Mutating a minibinder against a Devosia DUF6894 family protein

The starting design was a 94-residue minibinder modelled against a DUF6894 family protein from Devosia, possibly a single domain of it. Its first strand lay alongside a target strand, while its helices met the neighbouring target helix.

Target sequence: MPRYFFDIKDDKESSVDSTGIELPNMDAAIREARRALAEMVGESLRDRGNGDIAVRIRDGAEGPVLLEVSLSTTMPDGKPKQK

Starting binder sequence: GLIKIKVKYEMPGKILKRYVRNAYAEAKANPKLPNNKEALRKLEEIMAELEDEPDSAEVEVEPEEELDEEDIDKFLDAFGNPDEFLYFIFLAFN

This is the structural model for those sequences.
Amino acid sequence: MPRYFFDIKDDKESSVDSTGIELPNMDAAIREARRALAEMVGESLRDRGNGDIAVRIRDGAEGPVLLEVSLSTTMPDGKPKQK
Amino acid sequence: GLIKIKVKYEMPGKILKRYVRNAYAEAKANPKLPNNKEALRKLEEIMAELEDEPDSAEVEVEPEEELDEEDIDKFLDAFGNPDEFLYFIFLAFN
């Protein structure tokens, strides 16, 4: 089975996966990345809900594939009304 | 507060083309989907754009409306659920 590497990046840090996971194909890797990304975004929303989180899938043959979620909070008054 | 969310896929056009073709086949086989004709039409447009299999292609999924906490949870559940990939693609084009 091919080995896929999952690099993670958010606003504060990045992580390069040097271990990887053997999966049947790229479709399986994308499914795992979508699940992991959804979980990470859910946790981010509980904390403050702003920023970007990305997962990049690397393999030797087909990649790269990048999935990124961007979040922003809309405030009623906006930033410029701060006096 | 309200949350604006956007999801971006970036991948070789060959891979994205396969995904879009799979979503098209699923939509065609699943008449219970709401707005099924609209989904098929949009997927056909995307397949045409990917025919040349560009080295890199991009799709963004961005709901037009800002979401409250309940709606964002539903969006993320669909995004992370492999069985709802077609619904997620359709949402991108509303």
């Amino acid at each position: 089975m091919p080995r896929y590497f999952f690099d993670i990046k958010d606003d504060k840090e990045s992580s390069v996966d040097s271990t990887g996971i053997e999966l049947p194909n790229m479709d399986a890797a994308i499914r795992e990345a979508r699940r992991a990304l959804a979980e990470m975004v859910g946790e981010s929303l509980r904390d403050r809900g702003n920023g970007d989180i990305a997962v990049r899938i690397r393999d030797g043959a087909e990649g790269p594939v990048l999935l990124e979620v961007s979040l922003s909070t809309t405030m009623p008054d906006g930033k410029p009304k701060q006096k | 507060g309200l949350i604006k969310i956007k999801v971006k896929y970036e991948m070789p056009g060959k891979i994205l083309k396969r995904y879009v073709r799979n979503a098209y086949a699923e939509a065609k086989a699943n008449p219970k989907l709401p707005n099924n004709k609209e989904a098929l039409r949009k997927l056909e447009e995307i397949m045409a754009e990917l025919e040349d299999e560009p080295d890199s292609a991009e799709v963004e999924v961005e709901p037009e409306e800002e979401l409250d906490e309940e709606d964002i949870d539903k969006f993320l559940d669909a995004f992370g659920n492999p069985d709802e990939f077609l619904y997620f693609i359709f949402l991108a084009f509303n």

Binder residues 2, 4, 6, 8 and 10 formed backbone hydrogen bonds with the target's Thr74, Ser72, Ser70, Glu68 and Leu66, respectively. The binder's Leu76 and Phe79 rested against the target helix, and its Arg18 and Tyr19 engaged the target's Asp27.

Nothing here was measured: the structures were predicted, and every effect on binding reflects a model's assessment of the interface. Each mutant was made from, and compared with, the best binder so far, called the parent.

1. The pair p.Glu10Leu and p.Phe85Trp left predicted affinity essentially unchanged. Leu10 kept the backbone bond to the target's Leu66 and added nonpolar contact with it, while Trp85, like the phenylalanine, only grazed the target's Arg34. The extra contact brought no net gain, and neither mutation was kept.

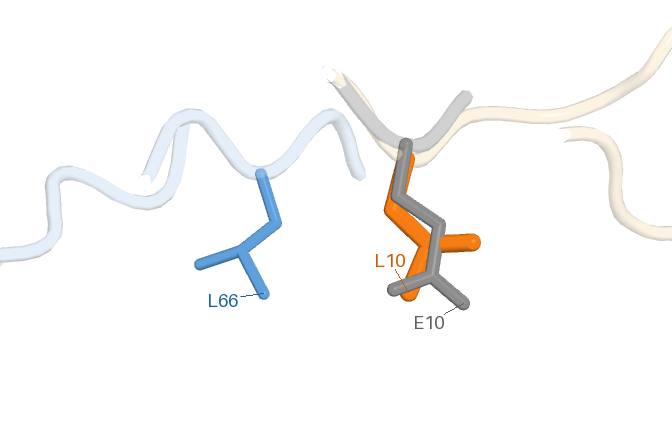
Binder p.Glu10Leu near the target's Leu66, with the old side chain in gray, the new one in orange and target residues in blue. These views use one predicted model apiece and draw its polar contacts as dashes; a bond that most other predictions lack is treated as absent in the text.

2. With p.Pro12Trp and p.Tyr19Asn, the modelled interface deteriorated sharply. Pro12 had skimmed the target's Glu62–Pro64 loop, and Tyr19 had hydrogen-bonded to the target's Asp27 and leaned on Ile30. The mutant could not be placed reliably; added bulk by the loop, loss of the aromatic ring, or both could have been responsible.

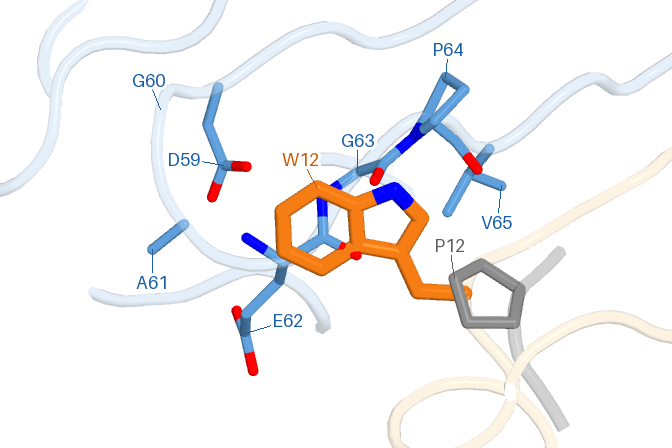
Binder p.Pro12Trp, overlaid on the parent's pose, beside target residues Asp59 to Val65.

3. Combining p.Met11Val with p.Tyr19Arg made the modelled interaction much weaker. Val11 still touched the target's Val65, and Arg19 replaced the hydrogen bond to the target's Asp27 with a salt bridge while still reaching Ile30. However, the binder settled in a different position, so complementary charges did not guarantee the same fit.

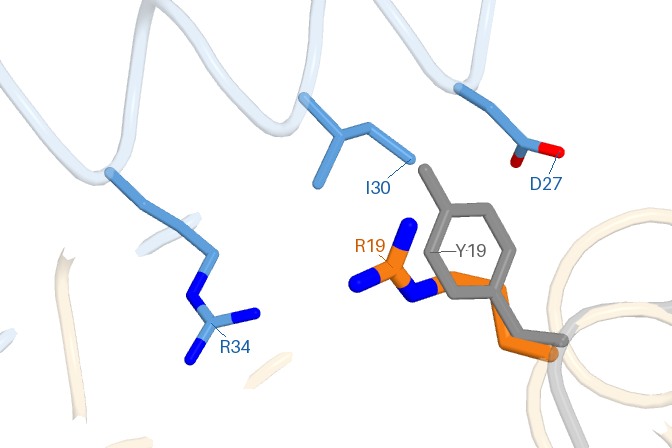
Binder p.Tyr19Arg with the target's Asp27, Ile30 and Arg34.

4. On its own, p.Arg18Gln decreased predicted affinity. Arg18, in the binder's first helix, had formed a salt bridge with the target's Asp27, whereas the shorter, neutral glutamine found no lasting partner. The binder's Met11 gained contact with the target's Ile30, apparently too little to make up for the charge pair.

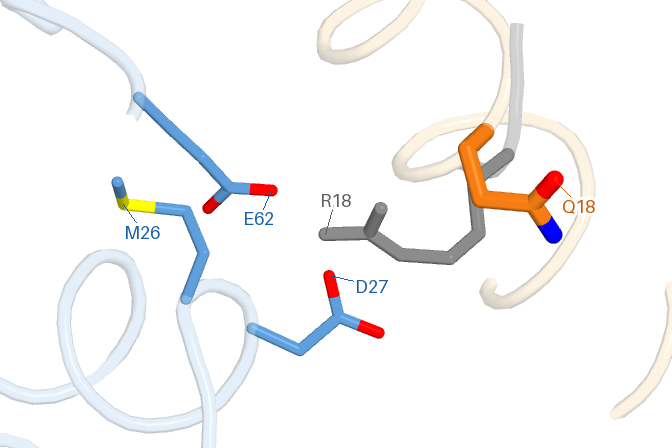
Binder p.Arg18Gln with the target's Met26, Asp27 and Glu62.

5. The mutation p.Lys6Ser had no appreciable effect on the modelled interaction. Both residues paired with the target's Ser70 through the backbone, which probably explained why the long side chain was dispensable. The parent stayed as it was.

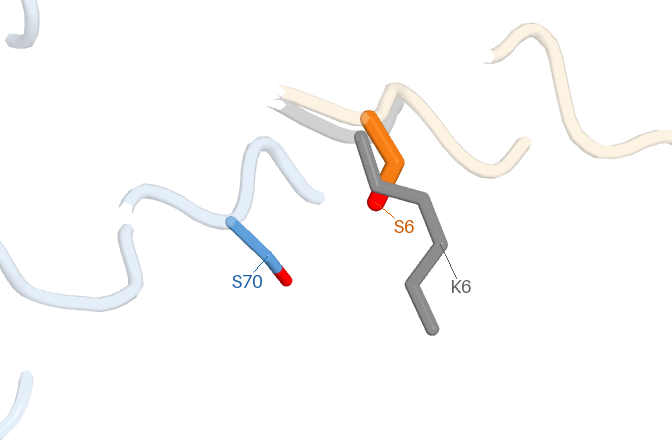
Binder p.Lys6Ser opposite the target's Ser70.

6. Together, p.Glu10Lys and p.Ile15Trp were predicted to destabilize the complex. Binder residue 15 moved from the target's Glu62 to Met26, and the strand pairing slipped by two residues: Lys10 now bonded to the target's Glu68, Lys6 to Ser72 and Lys4 to Thr74. The binder's Ile3 also lost the target's Leu45. The altered register plausibly carried the cost, though either mutation could have caused it.

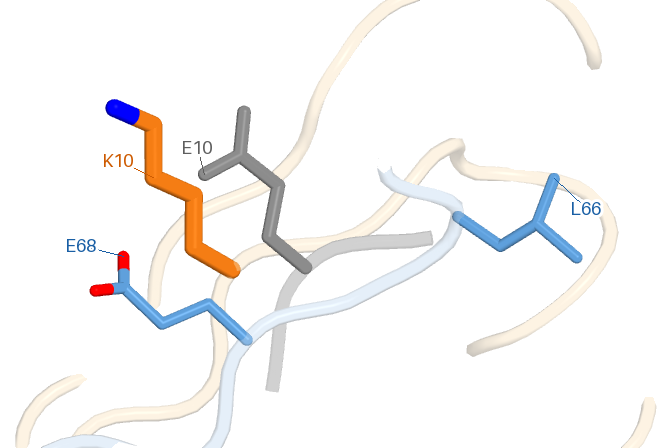
Binder p.Glu10Lys with the target's Leu66 and Glu68.

7. After p.Leu76Tyr, predicted affinity fell steeply. Leu76, in the binder's third helix, had nestled against the target's Val41, and the mutant yielded no trustworthy binding arrangement. A larger, rigid ring with a polar tip probably fitted this nonpolar spot poorly.

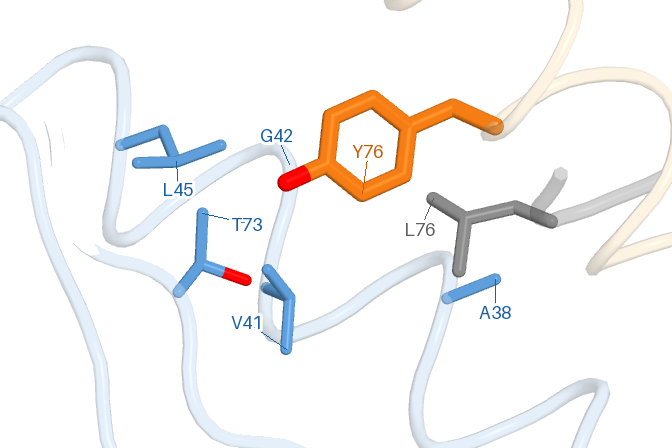
Binder p.Leu76Tyr with the target's Ala38, Val41, Gly42, Leu45 and Thr73.

8. For p.Glu66Arg with p.Phe79Val, the modelled interaction became far weaker. The binder's Glu66 had hydrogen-bonded to the target's Thr74, and Phe79 had lain against the target's Arg34, Leu37, Ala38 and Val69. The mutant's placement was uncertain. Valine is short and a poor helix former, but the charge reversal could also have been to blame.

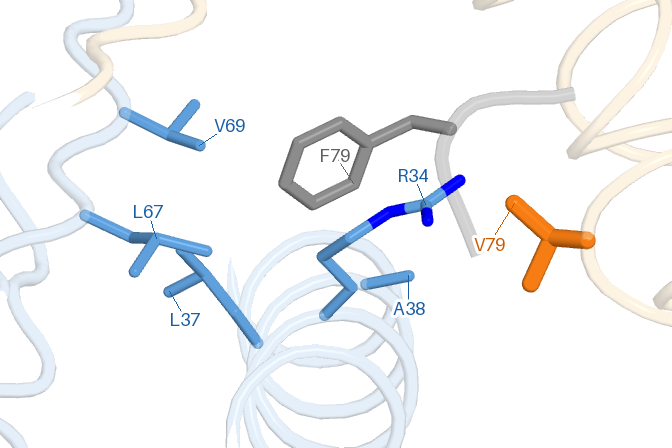
Binder p.Phe79Val, overlaid on the parent's pose, with the target's Arg34, Leu37, Ala38, Leu67 and Val69.

9. Introducing p.Gly80Ser and p.Phe93Arg left the modelled interface about as good as before. Binder residue 80 only brushed the target helix in either form, and residue 93 never held on to the target. Both seemed peripheral, and despite some reshuffling of strand contacts, the parent was retained.

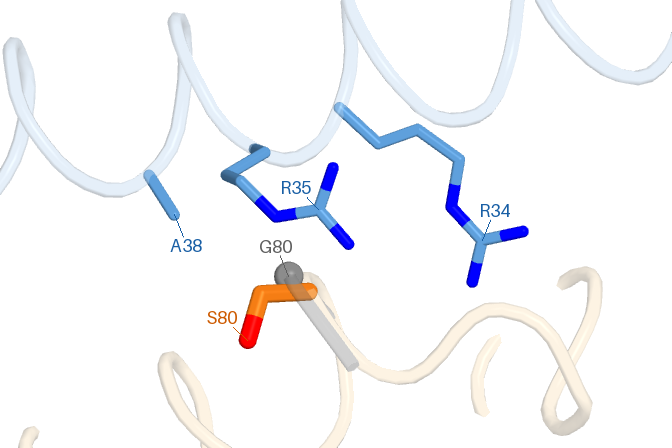
Binder p.Gly80Ser near the target's Arg34, Arg35 and Ala38.

10. With p.Lys4Ser, predicted affinity held steady. Serine preserved the backbone pairing with the target's Ser72, again suggesting that the main chain did the work. Elsewhere, the binder's Asn22 gained a hydrogen bond to the target's Asp27, and Phe79 lost its own to Arg34. The mutation was not kept.

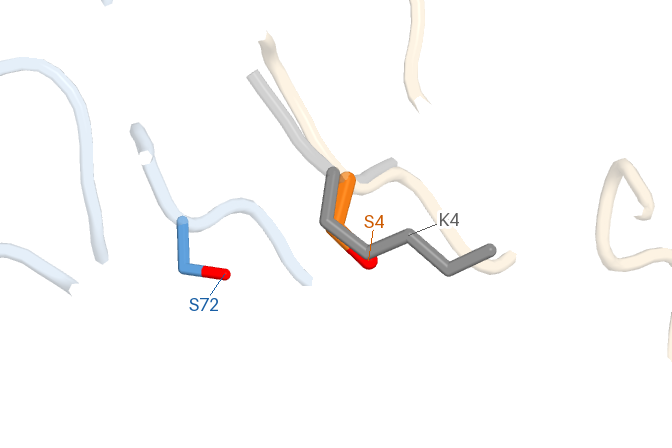
Binder p.Lys4Ser opposite the target's Ser72.

11. The mutations p.Lys6Phe and p.Val7Lys were predicted to destabilize the complex severely. Lys6 had paired with the target's Ser70, and Val7 had touched the target's Val69; the mutant had no dependable pose. Placing a charge on the strand's nonpolar face was a likely cause, though the phenylalanine was not tested separately.

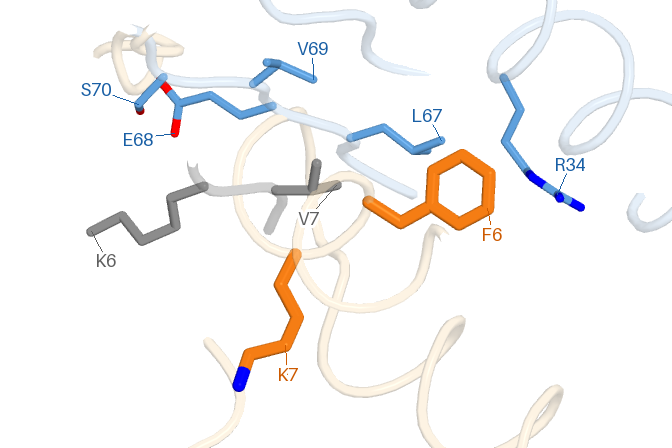
Binder p.Lys6Phe and p.Val7Lys, overlaid on the parent's pose, with the target's Arg34 and Leu67 to Ser70.

12. With p.Phe79Leu, the modelled interface improved. Leucine kept the backbone hydrogen bond to the target's Arg34 and the contacts with Leu37 and Ala38, but no longer lay against Arg34 or Val69. The binder's Ala78 gained a backbone bond to Arg34, while Val7 lost Val69. Leucine, smaller than phenylalanine yet longer and more helix-friendly than valine, may have let the helices sit together more comfortably. This mutant became the parent.

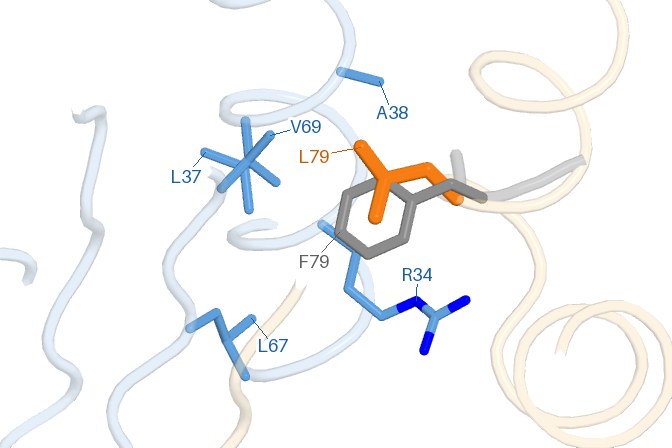
Binder p.Phe79Leu with the target's Arg34, Leu37, Ala38, Leu67 and Val69.

13. Adding p.Leu2Ile and p.Tyr9Ile increased predicted affinity. Ile2 kept the backbone pairing with the target's Thr74, though a further hydrogen bond to it disappeared, and Ile9 took over the contact with the target's Leu67. The binder's Asp83 gained a salt bridge to the target's Arg31, while Ala78 and Asn81 lost their bonds to Arg34. Isoleucine's preference for strands may have helped, but neither mutation could be credited alone. Both were carried into the new parent.

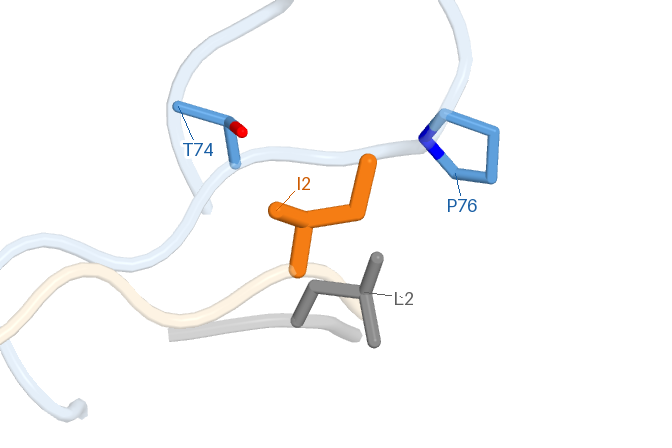
Binder p.Leu2Ile near the target's Thr74 and Pro76.

14. The mutation p.Gly1Phe greatly weakened the modelled interaction. Glycine had hardly reached the target's Thr74, whereas the ring lay against Thr73 and Met75. Among other rearrangements, the binder's Tyr19 switched its hydrogen bond from the target's Asp27 to Arg34, and Phe75 lost the target's Val69. Bulk at the strand's tip may therefore have disturbed distant contacts.

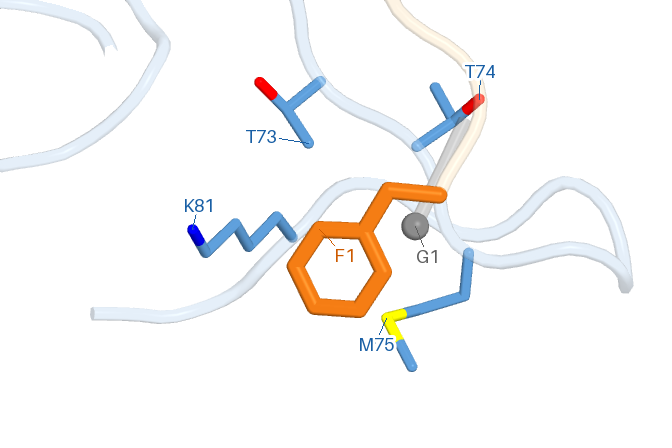
Binder p.Gly1Phe with the target's Thr73, Thr74, Met75 and Lys81.

15. Predicted affinity was much the same after p.Glu10Val. Like leucine earlier, valine kept the backbone bond to the target's Leu66 and added nonpolar contact without evident benefit. Glu10 remained in the parent.

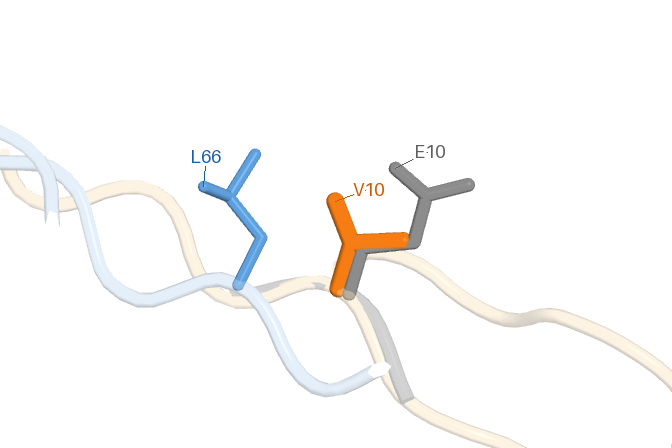
Binder p.Glu10Val beside the target's Leu66.

16. With p.Pro12Tyr, the modelled interface deteriorated. Where proline had only skirted the target's loop, tyrosine pressed against Glu62 and Gly63 and hydrogen-bonded to the Gly63 backbone. These gains did not explain the outcome; proline's rigidity may have been important for the shape of the binder's own loop.

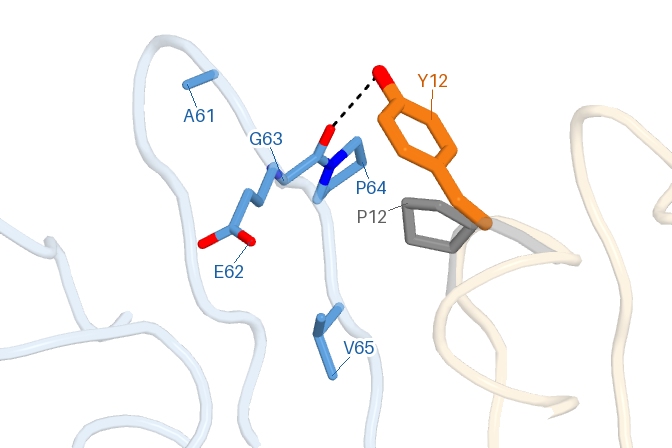
Binder p.Pro12Tyr beside target residues Ala61 to Val65.

17. Pairing p.Lys8Leu with p.Met11Glu caused a large decrease in predicted affinity. Lys8 had made backbone bonds with the target's Glu68, and Met11 had covered the target's Val65. No convincing complex emerged. An acidic group could have been unwelcome beside Val65 and the nearby Glu62, but losing the lysine might also have contributed.

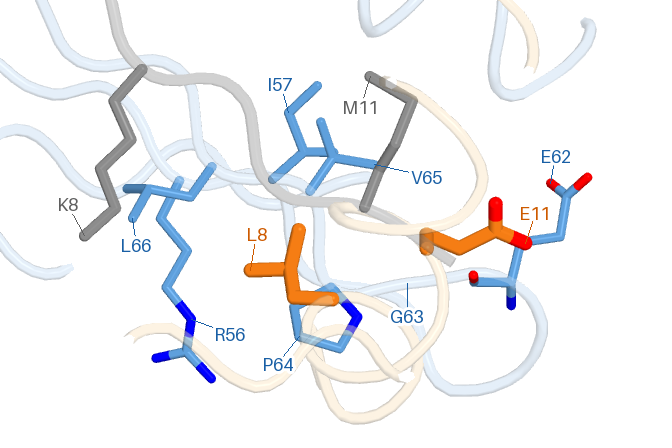
Binder p.Lys8Leu and p.Met11Glu, overlaid on the parent's pose, with the target's Arg56, Ile57 and Glu62 to Leu66.

18. The combination of p.Tyr19Ser and p.Leu76Met made the modelled interaction far weaker. Serine no longer held the target's Asp27 or Ile30. Met76 kept the target's Val41 but traded Gly42 for Ala38, and the binder's Leu79 lost its backbone bond to the target's Arg34. Both helical contact sites changed, so the cost could not be assigned to one.

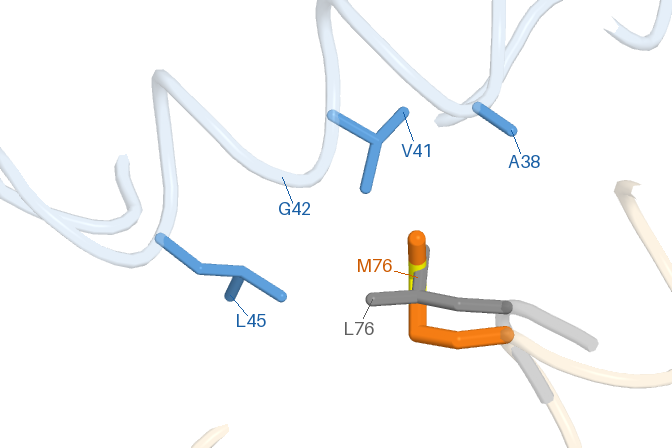
Binder p.Leu76Met with the target's Ala38, Val41, Gly42 and Leu45.

The best design overall was mutant 13, carrying p.Leu2Ile, p.Tyr9Ile and p.Phe79Leu. Its interface was confidently modelled, and its predicted interaction was much stronger than that of the starting design.

Final binder sequence: GIIKIKVKIEMPGKILKRYVRNAYAEAKANPKLPNNKEALRKLEEIMAELEDEPDSAEVEVEPEEELDEEDIDKFLDALGNPDEFLYFIFLAFN

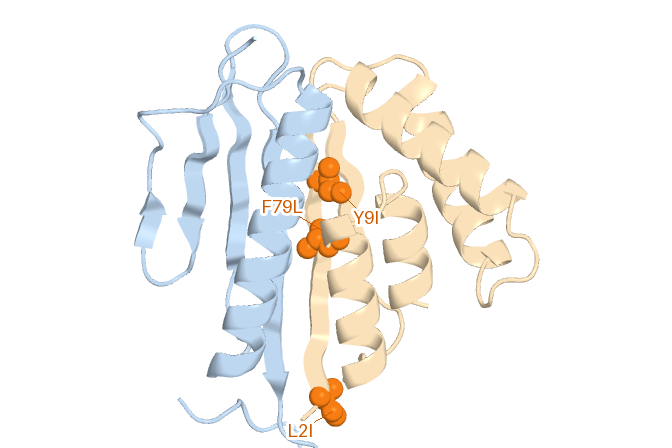
The final complex, with the target in pale blue, the binder in pale orange and side chains that differ from the start as orange spheres.

For this target, the predictions favored a binder strand paired in register with the target's Leu66 to Thr74. Binder positions 4, 6 and 10 tolerated some substitutions, whereas the best design had nonpolar side chains at 3, 5, 9 and 11, facing the target's Leu45, Leu71, Leu67 and Val65. Against the target helix, the predictions favored leucines at binder positions 76 and 79 and Arg18 opposite the target's Asp27. Tyr19 also looked worth keeping, although it was never replaced alone. They argued against aromatic residues at binder positions 1, 12 and 76 and, less certainly, against charges at 7 and 11. Extra contacts at the margins did not raise predicted affinity; the gains came with modest nonpolar substitutions that preserved the strand pairing.